The target is an RCK N-terminal domain-containing protein from Halobacteriales.

Target sequence: MAKSERPAVADDRSGDDQRAYVIGDDGVGIGVVKNLSGAADPTFVGPSRRTVDAAESAGIDARRADLTDPWSLRRTGVDDADLAVVACERDDRNVLVARILRTKLGVDDVVVRLSDPRNADAFDAMDVDTVCVSSMLAEEIADRLTT

Starting minibinder sequence: PEEEEEEEEEERLREIIRRFAEVIFEIFDELFDNPTPGSKSIRKIIKKFRDFVKDAPKNHPDDPRVQDVVKLFMRVFEIIVEFVRRRREEQ

Predicted structure:
């Protein structure tokens, strides 16, 4: 019995063991992690003890980082993510984090929360996907009204 | 007709924003590549950003979409400057 933990370590990384990170500074990021639980089980990264404590209280693997510092972000392990979700409240913070992830940390699959749709064009200069909060709400409501 | 005109305007706006963003991101990269440079080097990079933004009316037509993107990048720059300031104080 040389290796009893082999399946838990390496064998099933593709698909079932996708490494996901959610970077956030409010309850939306924690909510995203909760909704991905069981599928991806993301690591949460927050800028403050308060947000990290909130995530940990919800049973989430949480790490603290200075979101303006590529080195601090790298130390969280996010540079090894298959998917990173950038879900801070402010779009200016999300532009910065997304830029760092794409160009300094080499994260290829980045999805960004967009709070103000007028800011969408700034993200078009980066190779990221955006999710507009108001558009998602409208789609969910429309889907409910038509089913 | 109207659909072709809208497509041309959209492509023009995207190009303007892309070119502006490329310059801004190069300036951000300089700050991140040298987060602990001496105050003279940091001051040069900050001046480069301010000089580029001062020229913004020439490079950014009076279109609300372009102006909204410019405002956003100005706020991002303020975040980076504060980060750089904190790193200098920790040294």
């Amino acid at each position: 019995m040389a290796k009893s933990e082999r399946p838990a370590v390496a064998d099933d990384r593709s698909g079932d063991d996708q490494r996901a990170y959610v970077i956030g500074d409010d309850g939306v990021g924690i909510g995203v992690v909760k909704n991905l639980s069981g599928a991806a089980d993301p690591t949460f990264v927050g800028p403050s003890r308060r947000t990290v404590d909130a995530a940990e209280s919800a049973g989430i693997d949480a790490r603290r980082a200075d979101l303006t510092d590529p080195w601090s972000l790298r130390r969280t392990g996010v540079d090894d993510a298959d998917l990173a979700v950038v879900a801070c409240e402010r779009d200016d913070r999300n532009v910065l984090v997304a830029r760092i992830l794409r160009t300094k940390l080499g994260v290829d699959d980045v999805v960004v929360r967009l709070s103000d749709p007028r800011n969408a064009d700034a993200f078009d200069a980066m190779d990221v996907d955006t999710v507009c909060v108001s558009s998602m709400l409208a789609e969910e409501i429309a889907d409910r009204l038509t089913t | 007709p109207e659909e072709e005109e809208e497509e041309e305007e959209e492509e023009r706006l995207r190009e303007i924003i892309r070119r502006f963003a490329e310059v801004i991101f190069e300036i951000f990269d300089e700050l991140f590549d040298n987060p602990t440079p001496g105050s003279k080097s940091i001051r040069k990079i900050i001046k480069k950003f301010r000089d580029f933004v001062k020229d913004a009316p020439k490079n950014h037509p009076d279109d609300p979409r372009v102006q909204d993107v410019v405002k956003l990048f100005m706020r991002v720059f303020e975040i980076i400057v504060e980060f750089v300031r904190r790193r200098r104080e920790e040294q």

All structures and binding outcomes here are computed predictions, and none has been measured experimentally.

Is binding lost with isoleucine in place of the binder's Phe73, alanine in place of Ile79 and tyrosine in place of Arg86?

Prediction: Yes, it declines sharply relative to the parent, meaning the best design so far. In the parent's third helix, Phe73 touches target Ala122, Ile79 meets target Thr68, Asp92 and Leu96, and Arg86 pairs with target Asp66. The variant has no reliable placement, perhaps because it gives up both bulk and charge.

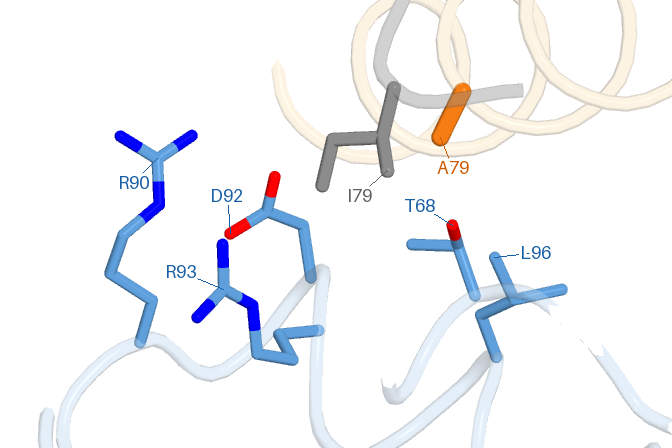
Alanine in place of Ile79 near target Thr68, Asp92 and Leu96, with the old side chain gray, the new orange and target residues blue. Throughout, dashed lines are the polar contacts of just the one model drawn; the discussion ignores those that don't recur across predictions.

Is binding lower or higher with alanine in place of Lys54 and serine in place of Val69?

Prediction: Higher, and this variant becomes the parent. Val69 rests against target Asp121, whereas Ser69 hydrogen-bonds to the backbone of target Ala122, a plausible benefit of a small polar side chain. Binder Arg14 also gains a salt bridge to target Asp124. Position 54, in the second helix, makes no lasting contact, though its contribution cannot be separated.

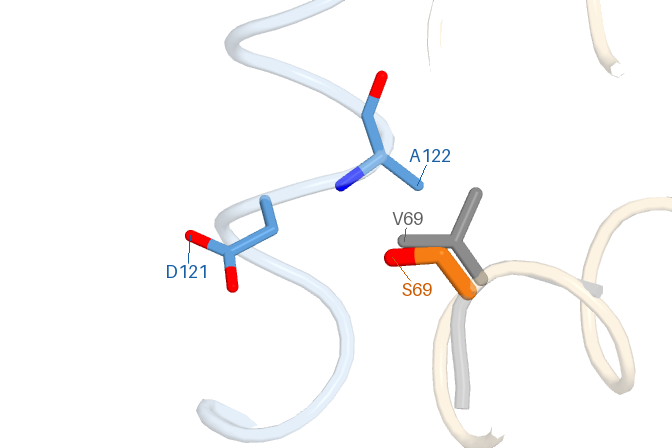
Serine in place of Val69, beside target Asp121 and Ala122.

Are lysine in place of Arg18, valine in place of Phe32 and leucine in place of Phe83 harmful or helpful to the complex?

Prediction: Helpful, so all three carry into the new parent. Position 18 still only grazes target Ala125. Val32, in the first helix, keeps target Pro70 but loses Trp71 and Lys104, while Leu83 keeps target Thr68 but loses Asp69. These reduced contacts do not explain the gain.

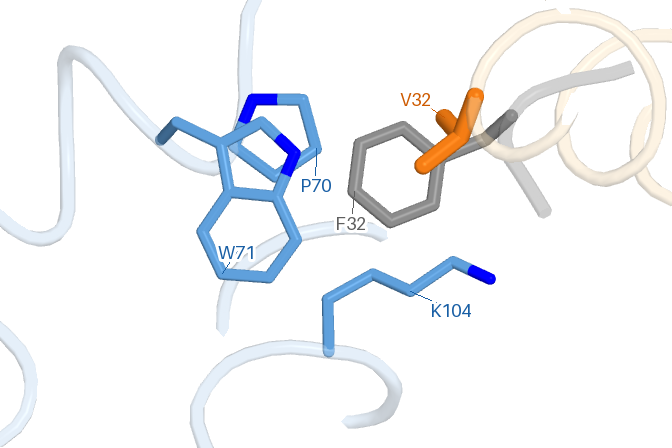
Valine in place of Phe32, with target Pro70, Trp71 and Lys104.

Is binding lost with valine in place of Ile17 and threonine in place of Ile80?

Prediction: Yes, it falls steeply, and the docking becomes uncertain. Valine may be too short to reach target Ala125 as Ile17 does. Ile80 has no steady target contact, but polar threonine could weaken the binder's own packing.

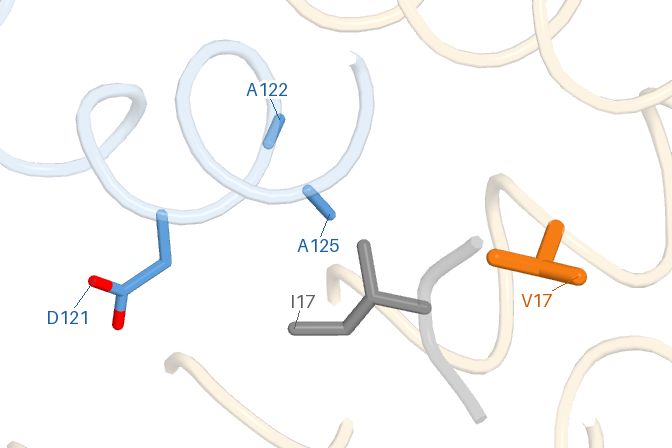
Valine in place of Ile17, overlaid on the parent's pose near target Asp121, Ala122 and Ala125.

Is binding lower or higher with threonine in place of Arg65, methionine in place of Leu72 and proline in place of Phe73?

Prediction: Much lower, with no dependable arrangement. Arg65 only brushes target Asp121, but Leu72 lies against target Asp91, Asp92 and Asn119, and Phe73 covers target Val95, Ala122 and Met126. Proline removes that ring and probably disrupts the third helix.

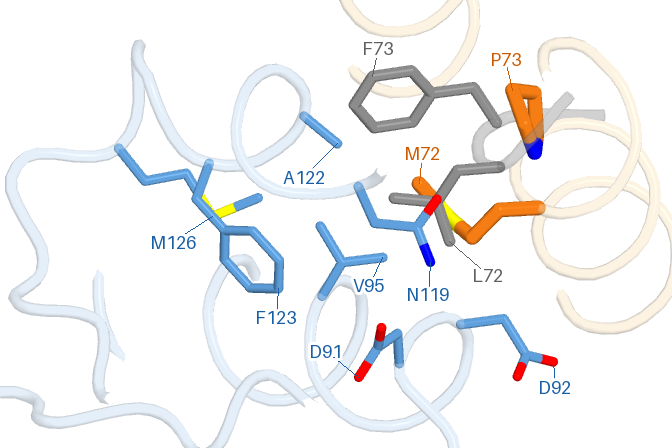
Methionine in place of Leu72 and proline in place of Phe73, near target Asp92, Val95 and Met126.

Are tyrosine in place of Asp29 and phenylalanine in place of Asp68 harmful or helpful?

Prediction: Very harmful, leaving the pose unresolved. Asp29 forms salt bridges with target Arg99 and Lys104, and Asp68 sits against target Arg118. Neutral rings probably suit these positive neighbors less well.

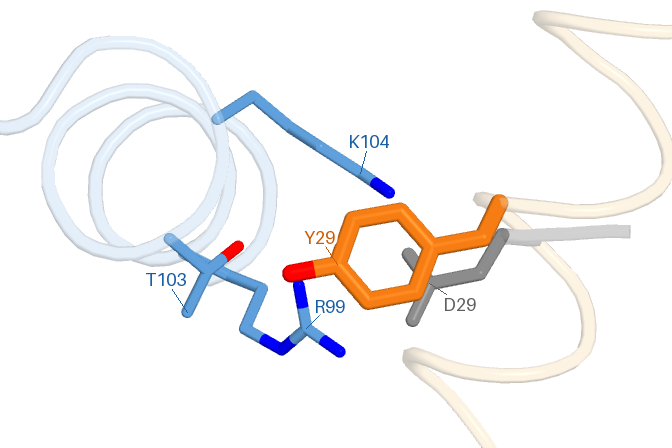
Tyrosine in place of Asp29, overlaid on the parent's pose by target Arg99 and Lys104.

Is binding lost with leucine in place of Arg14 and lysine in place of Arg65?

Prediction: Yes, heavily. Arg14, in the first helix, forms salt bridges with target Asp124 and Asp127 and hydrogen-bonds to the Asp124 backbone, which leucine's side chain cannot do. Neither new residue holds a contact, and the binder shifts.

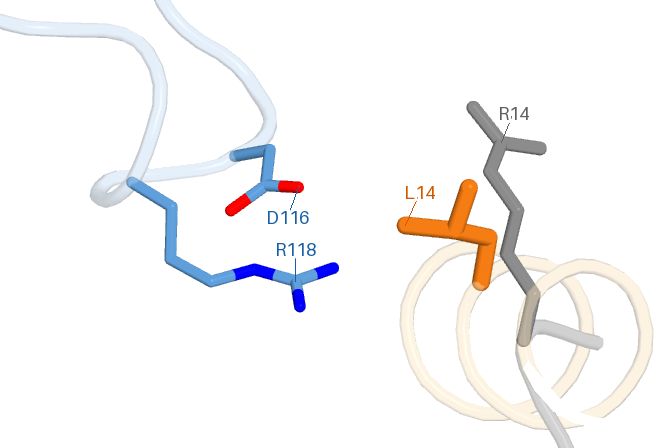
Leucine in place of Arg14, with the parent overlaid on the new pose near target Asp116 and Arg118.

Is binding lower or higher with tyrosine in place of Glu22 and valine in place of Phe25?

Prediction: Far lower. Position 22 makes no steady contact either way. Phe25 lies against target Leu96, Arg99 and Met126, while valine only skims the last two and seems too small. The salt bridge from binder Asp29 to target Arg99 also disappears.

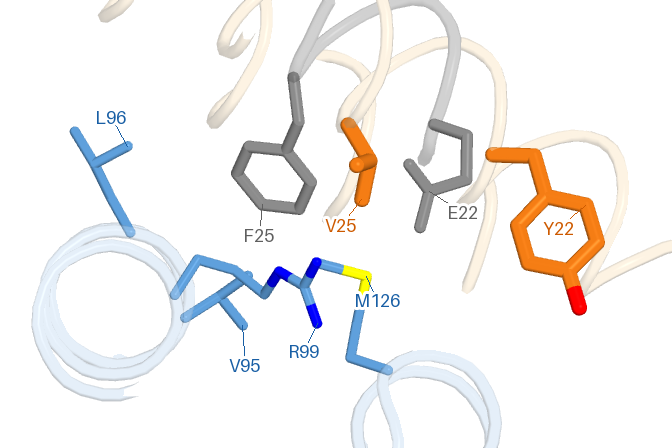
Valine in place of Phe25 and tyrosine in place of Glu22, with target Leu96, Arg99 and Met126.

Are methionine in place of Phe25 and proline in place of Phe28 harmful or helpful?

Prediction: Strongly harmful, and no trustworthy complex emerges. Phe28 covers target Pro70, Leu96 and Ile100, extending the hydrophobic patch beside Phe25. Both rings go, and proline may kink the first helix.

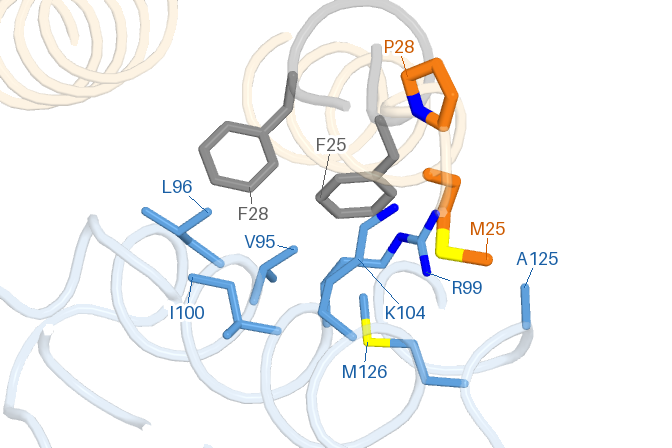
Methionine in place of Phe25 and proline in place of Phe28, near target Leu96, Arg99 and Ile100.

Is binding lost with lysine in place of Ser41, isoleucine in place of Phe73 and glutamate in place of Ile79?

Prediction: Yes, it drops greatly, with no settled pose. Ser41 has no stable target contact. Isoleucine may underfill the space Phe73 occupies, and glutamate could be repelled by target Asp92, which Ile79 touches.

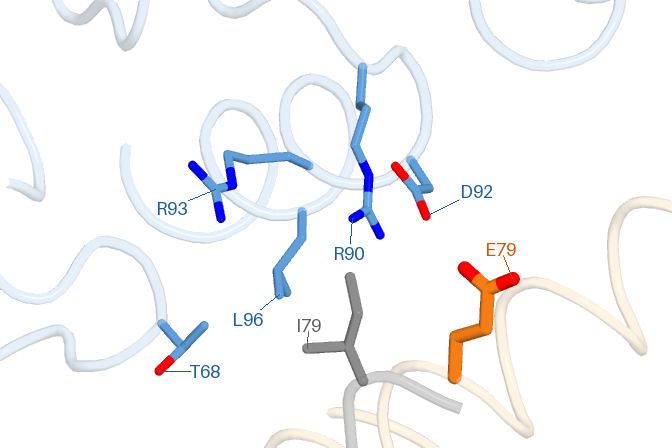
Glutamate in place of Ile79, overlaid on the parent's pose near target Arg90, Asp92 and Arg93.

Is binding lower or higher with asparagine in place of Arg14, valine in place of Ser69 and lysine in place of Arg75?

Prediction: Much lower. Lys75 still touches target Asp92, but short, neutral Asn14 loses arginine's salt bridges, and Val69 gives up the hydrogen bond to target Ala122. Either loss could matter.

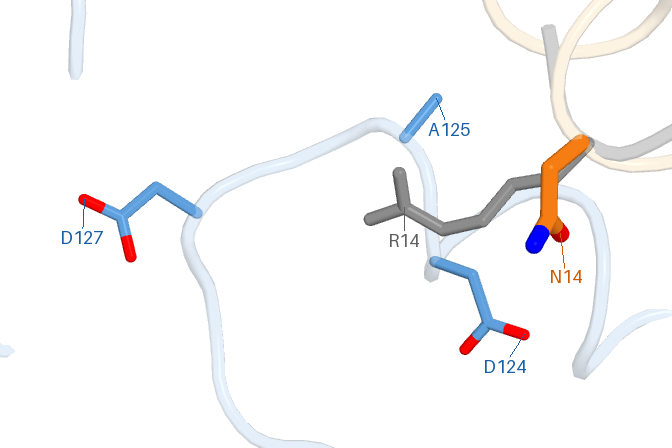
Asparagine in place of Arg14, with target Asp124, Ala125 and Asp127.

Are tryptophan in place of Phe25, phenylalanine in place of Arg75 and glutamate in place of Leu83 harmful or helpful?

Prediction: Harmful, though not drastically. Trp25 keeps target Leu96 and Arg99 while trading Met126 for Val95. Phe75 still meets target Asp92, without a complementary charge. Glu83 keeps target Thr68 but approaches Asp66, which probably repels it.

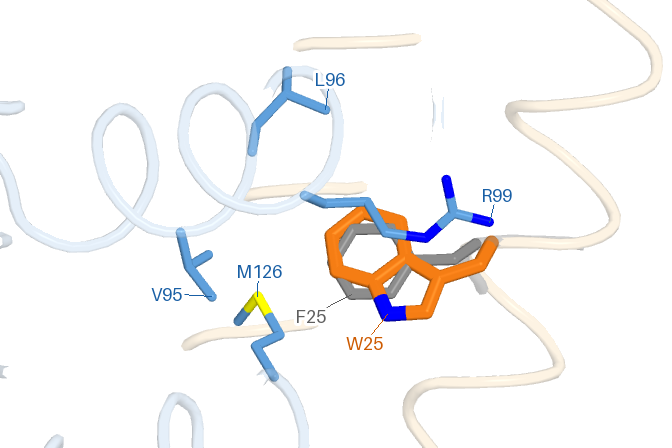
Tryptophan in place of Phe25, among target Val95, Leu96, Arg99 and Met126.

Is binding lost with tyrosine in place of Phe25, glutamine in place of Arg65 and leucine in place of Asp68?

Prediction: Yes, severely, and the binder's position is unclear. Tyrosine may bring a hydroxyl into the oily patch at target Leu96 and Met126. The other swaps remove complementary charges near target Asp121 and Arg118.

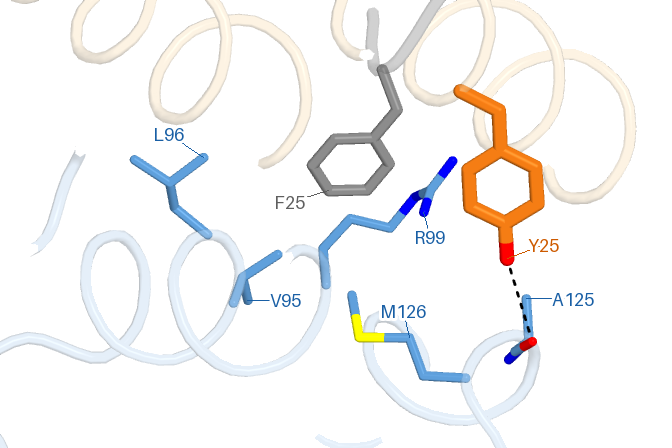
Tyrosine in place of Phe25, beside target Leu96, Arg99 and Met126.

Is binding lower or higher with phenylalanine in place of Leu72, isoleucine in place of Phe73 and isoleucine in place of Val76?

Prediction: Far lower. Phe72 adds a contact with target Ala122, and Ile76 reaches beyond target Asp92 to Val95 and Leu96. Ile73, however, loses all of the ring's contacts, and added bulk nearby apparently does not compensate.

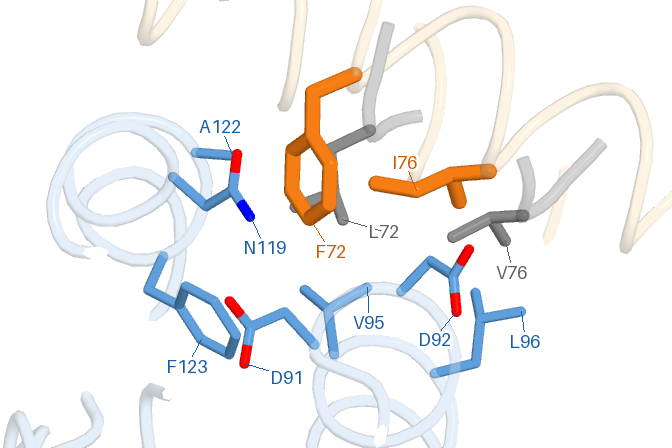
Phenylalanine in place of Leu72 and isoleucine in place of Val76, near target Asp92, Val95 and Ala122.

Are tyrosine in place of Phe25 and histidine in place of Val76 harmful or helpful?

Prediction: Very harmful, with no credible docking. Tyrosine again adds polarity to a hydrophobic contact, and histidine may crowd the spot where Val76 meets target Asp92.

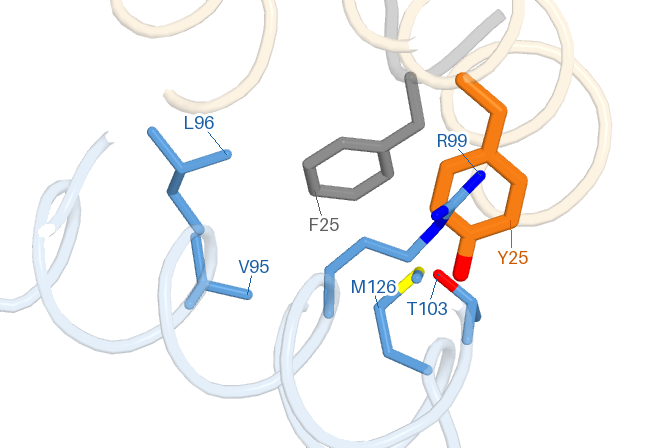
Tyrosine in place of Phe25, overlaid on the parent's pose by target Leu96, Arg99 and Met126.

Is binding lost with phenylalanine in place of Arg14, glutamate in place of Lys18 and isoleucine in place of Arg65?

Prediction: Yes, it declines steeply. Phe14 and Ile65 settle against target Asp121, and Glu18 against target Ala125. Arginine's salt bridges at position 14 vanish, and the binder grows more negative, probably a poor match for this acidic stretch.

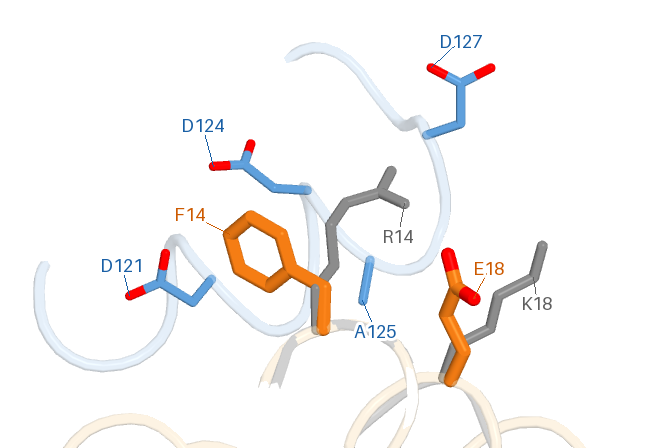
Phenylalanine in place of Arg14 and glutamate in place of Lys18, near target Asp121, Asp124 and Asp127.

Is binding lower or higher with glutamine in place of Ala21, tryptophan in place of Ser69 and lysine in place of Arg75?

Prediction: Much lower. Gln21, like alanine, only brushes the target around Met126, and Lys75 stays on target Asp92. Trp69 loses the hydrogen bond to target Ala122. Binder Arg14 and Ile17 leave target Ala125, suggesting that added bulk pries this region apart.

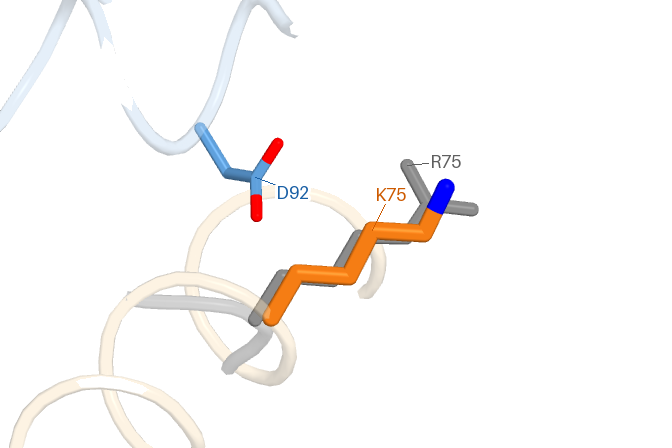
Lysine in place of Arg75, beside target Asp92.

Are alanine in place of Lys18, leucine in place of Phe28 and tryptophan in place of Leu72 harmful or helpful?

Prediction: Severely harmful, leaving the placement in doubt. Lys18 has little contact to lose. Leucine may cover target Pro70, Leu96 and Ile100 less well than Phe28, and tryptophan may overfill the site at target Asp91, Asp92 and Asn119.

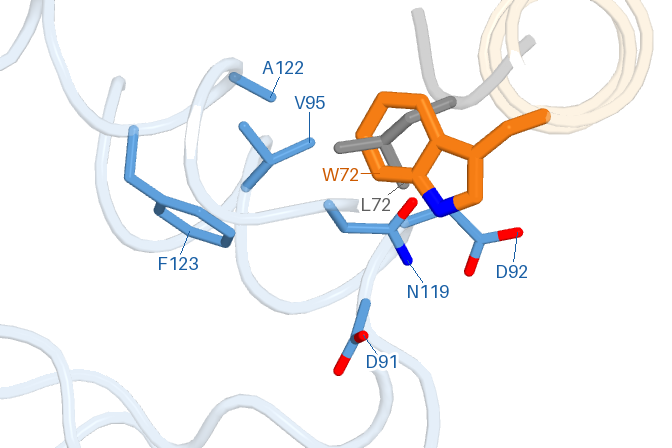
Tryptophan in place of Leu72, near target Asp91, Asp92 and Asn119.

Is binding lost with methionine in place of Ile17 and histidine in place of Leu72?

Prediction: Yes, it falls sharply, with no convincing pose. Flexible methionine may sit less snugly on target Ala125, and histidine may lack leucine's fit despite the polar surroundings.

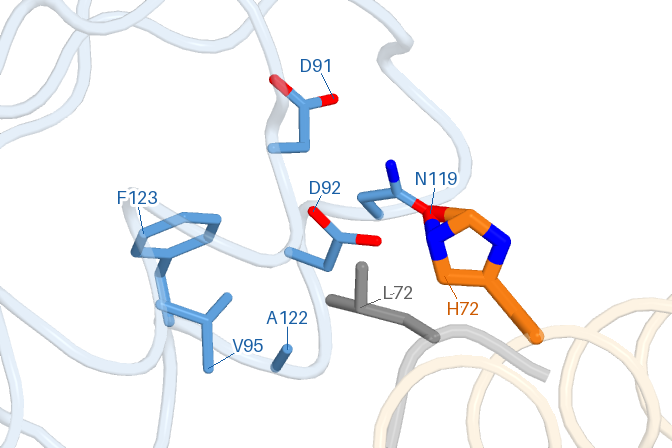
Histidine in place of Leu72, near target Asp91, Asp92 and Asn119.

The best design overall is the third variant, which carries Lys18, Val32, Ala54, Ser69 and Leu83 and is predicted to bind better than the start.

Final sequence: PEEEEEEEEEERLREIIKRFAEVIFEIFDELVDNPTPGSKSIRKIIKKFRDFVADAPKNHPDDPRVQDSVKLFMRVFEIIVELVRRRREEQ

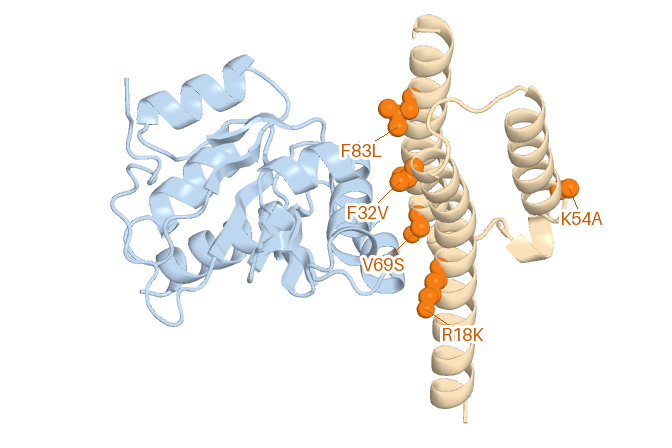
The whole final complex, with the target pale blue, the binder pale orange and side chains changed from the start as orange spheres.

Every variant combines swaps, so individual preferences remain inferences. The predictions favor binder phenylalanines at 25, 28 and 73 over the target's hydrophobic surface of Pro70, Val95, Leu96, Ile100 and Met126. Around them, they favor aliphatic side chains at binder positions 17, 32, 72, 76, 79 and 83, and a small serine at 69 for the target's Ala122 backbone. They also favor matched charges: binder Arg14 with target Asp124 and Asp127, binder Asp29 with target Arg99 and Lys104, binder Asp68 by target Arg118, and binder Arg75 by target Asp92. They disfavor replacing the three rings, placing proline in the contacting helices, adding bulk at 69 or 72, and putting acidic side chains near the target's aspartates.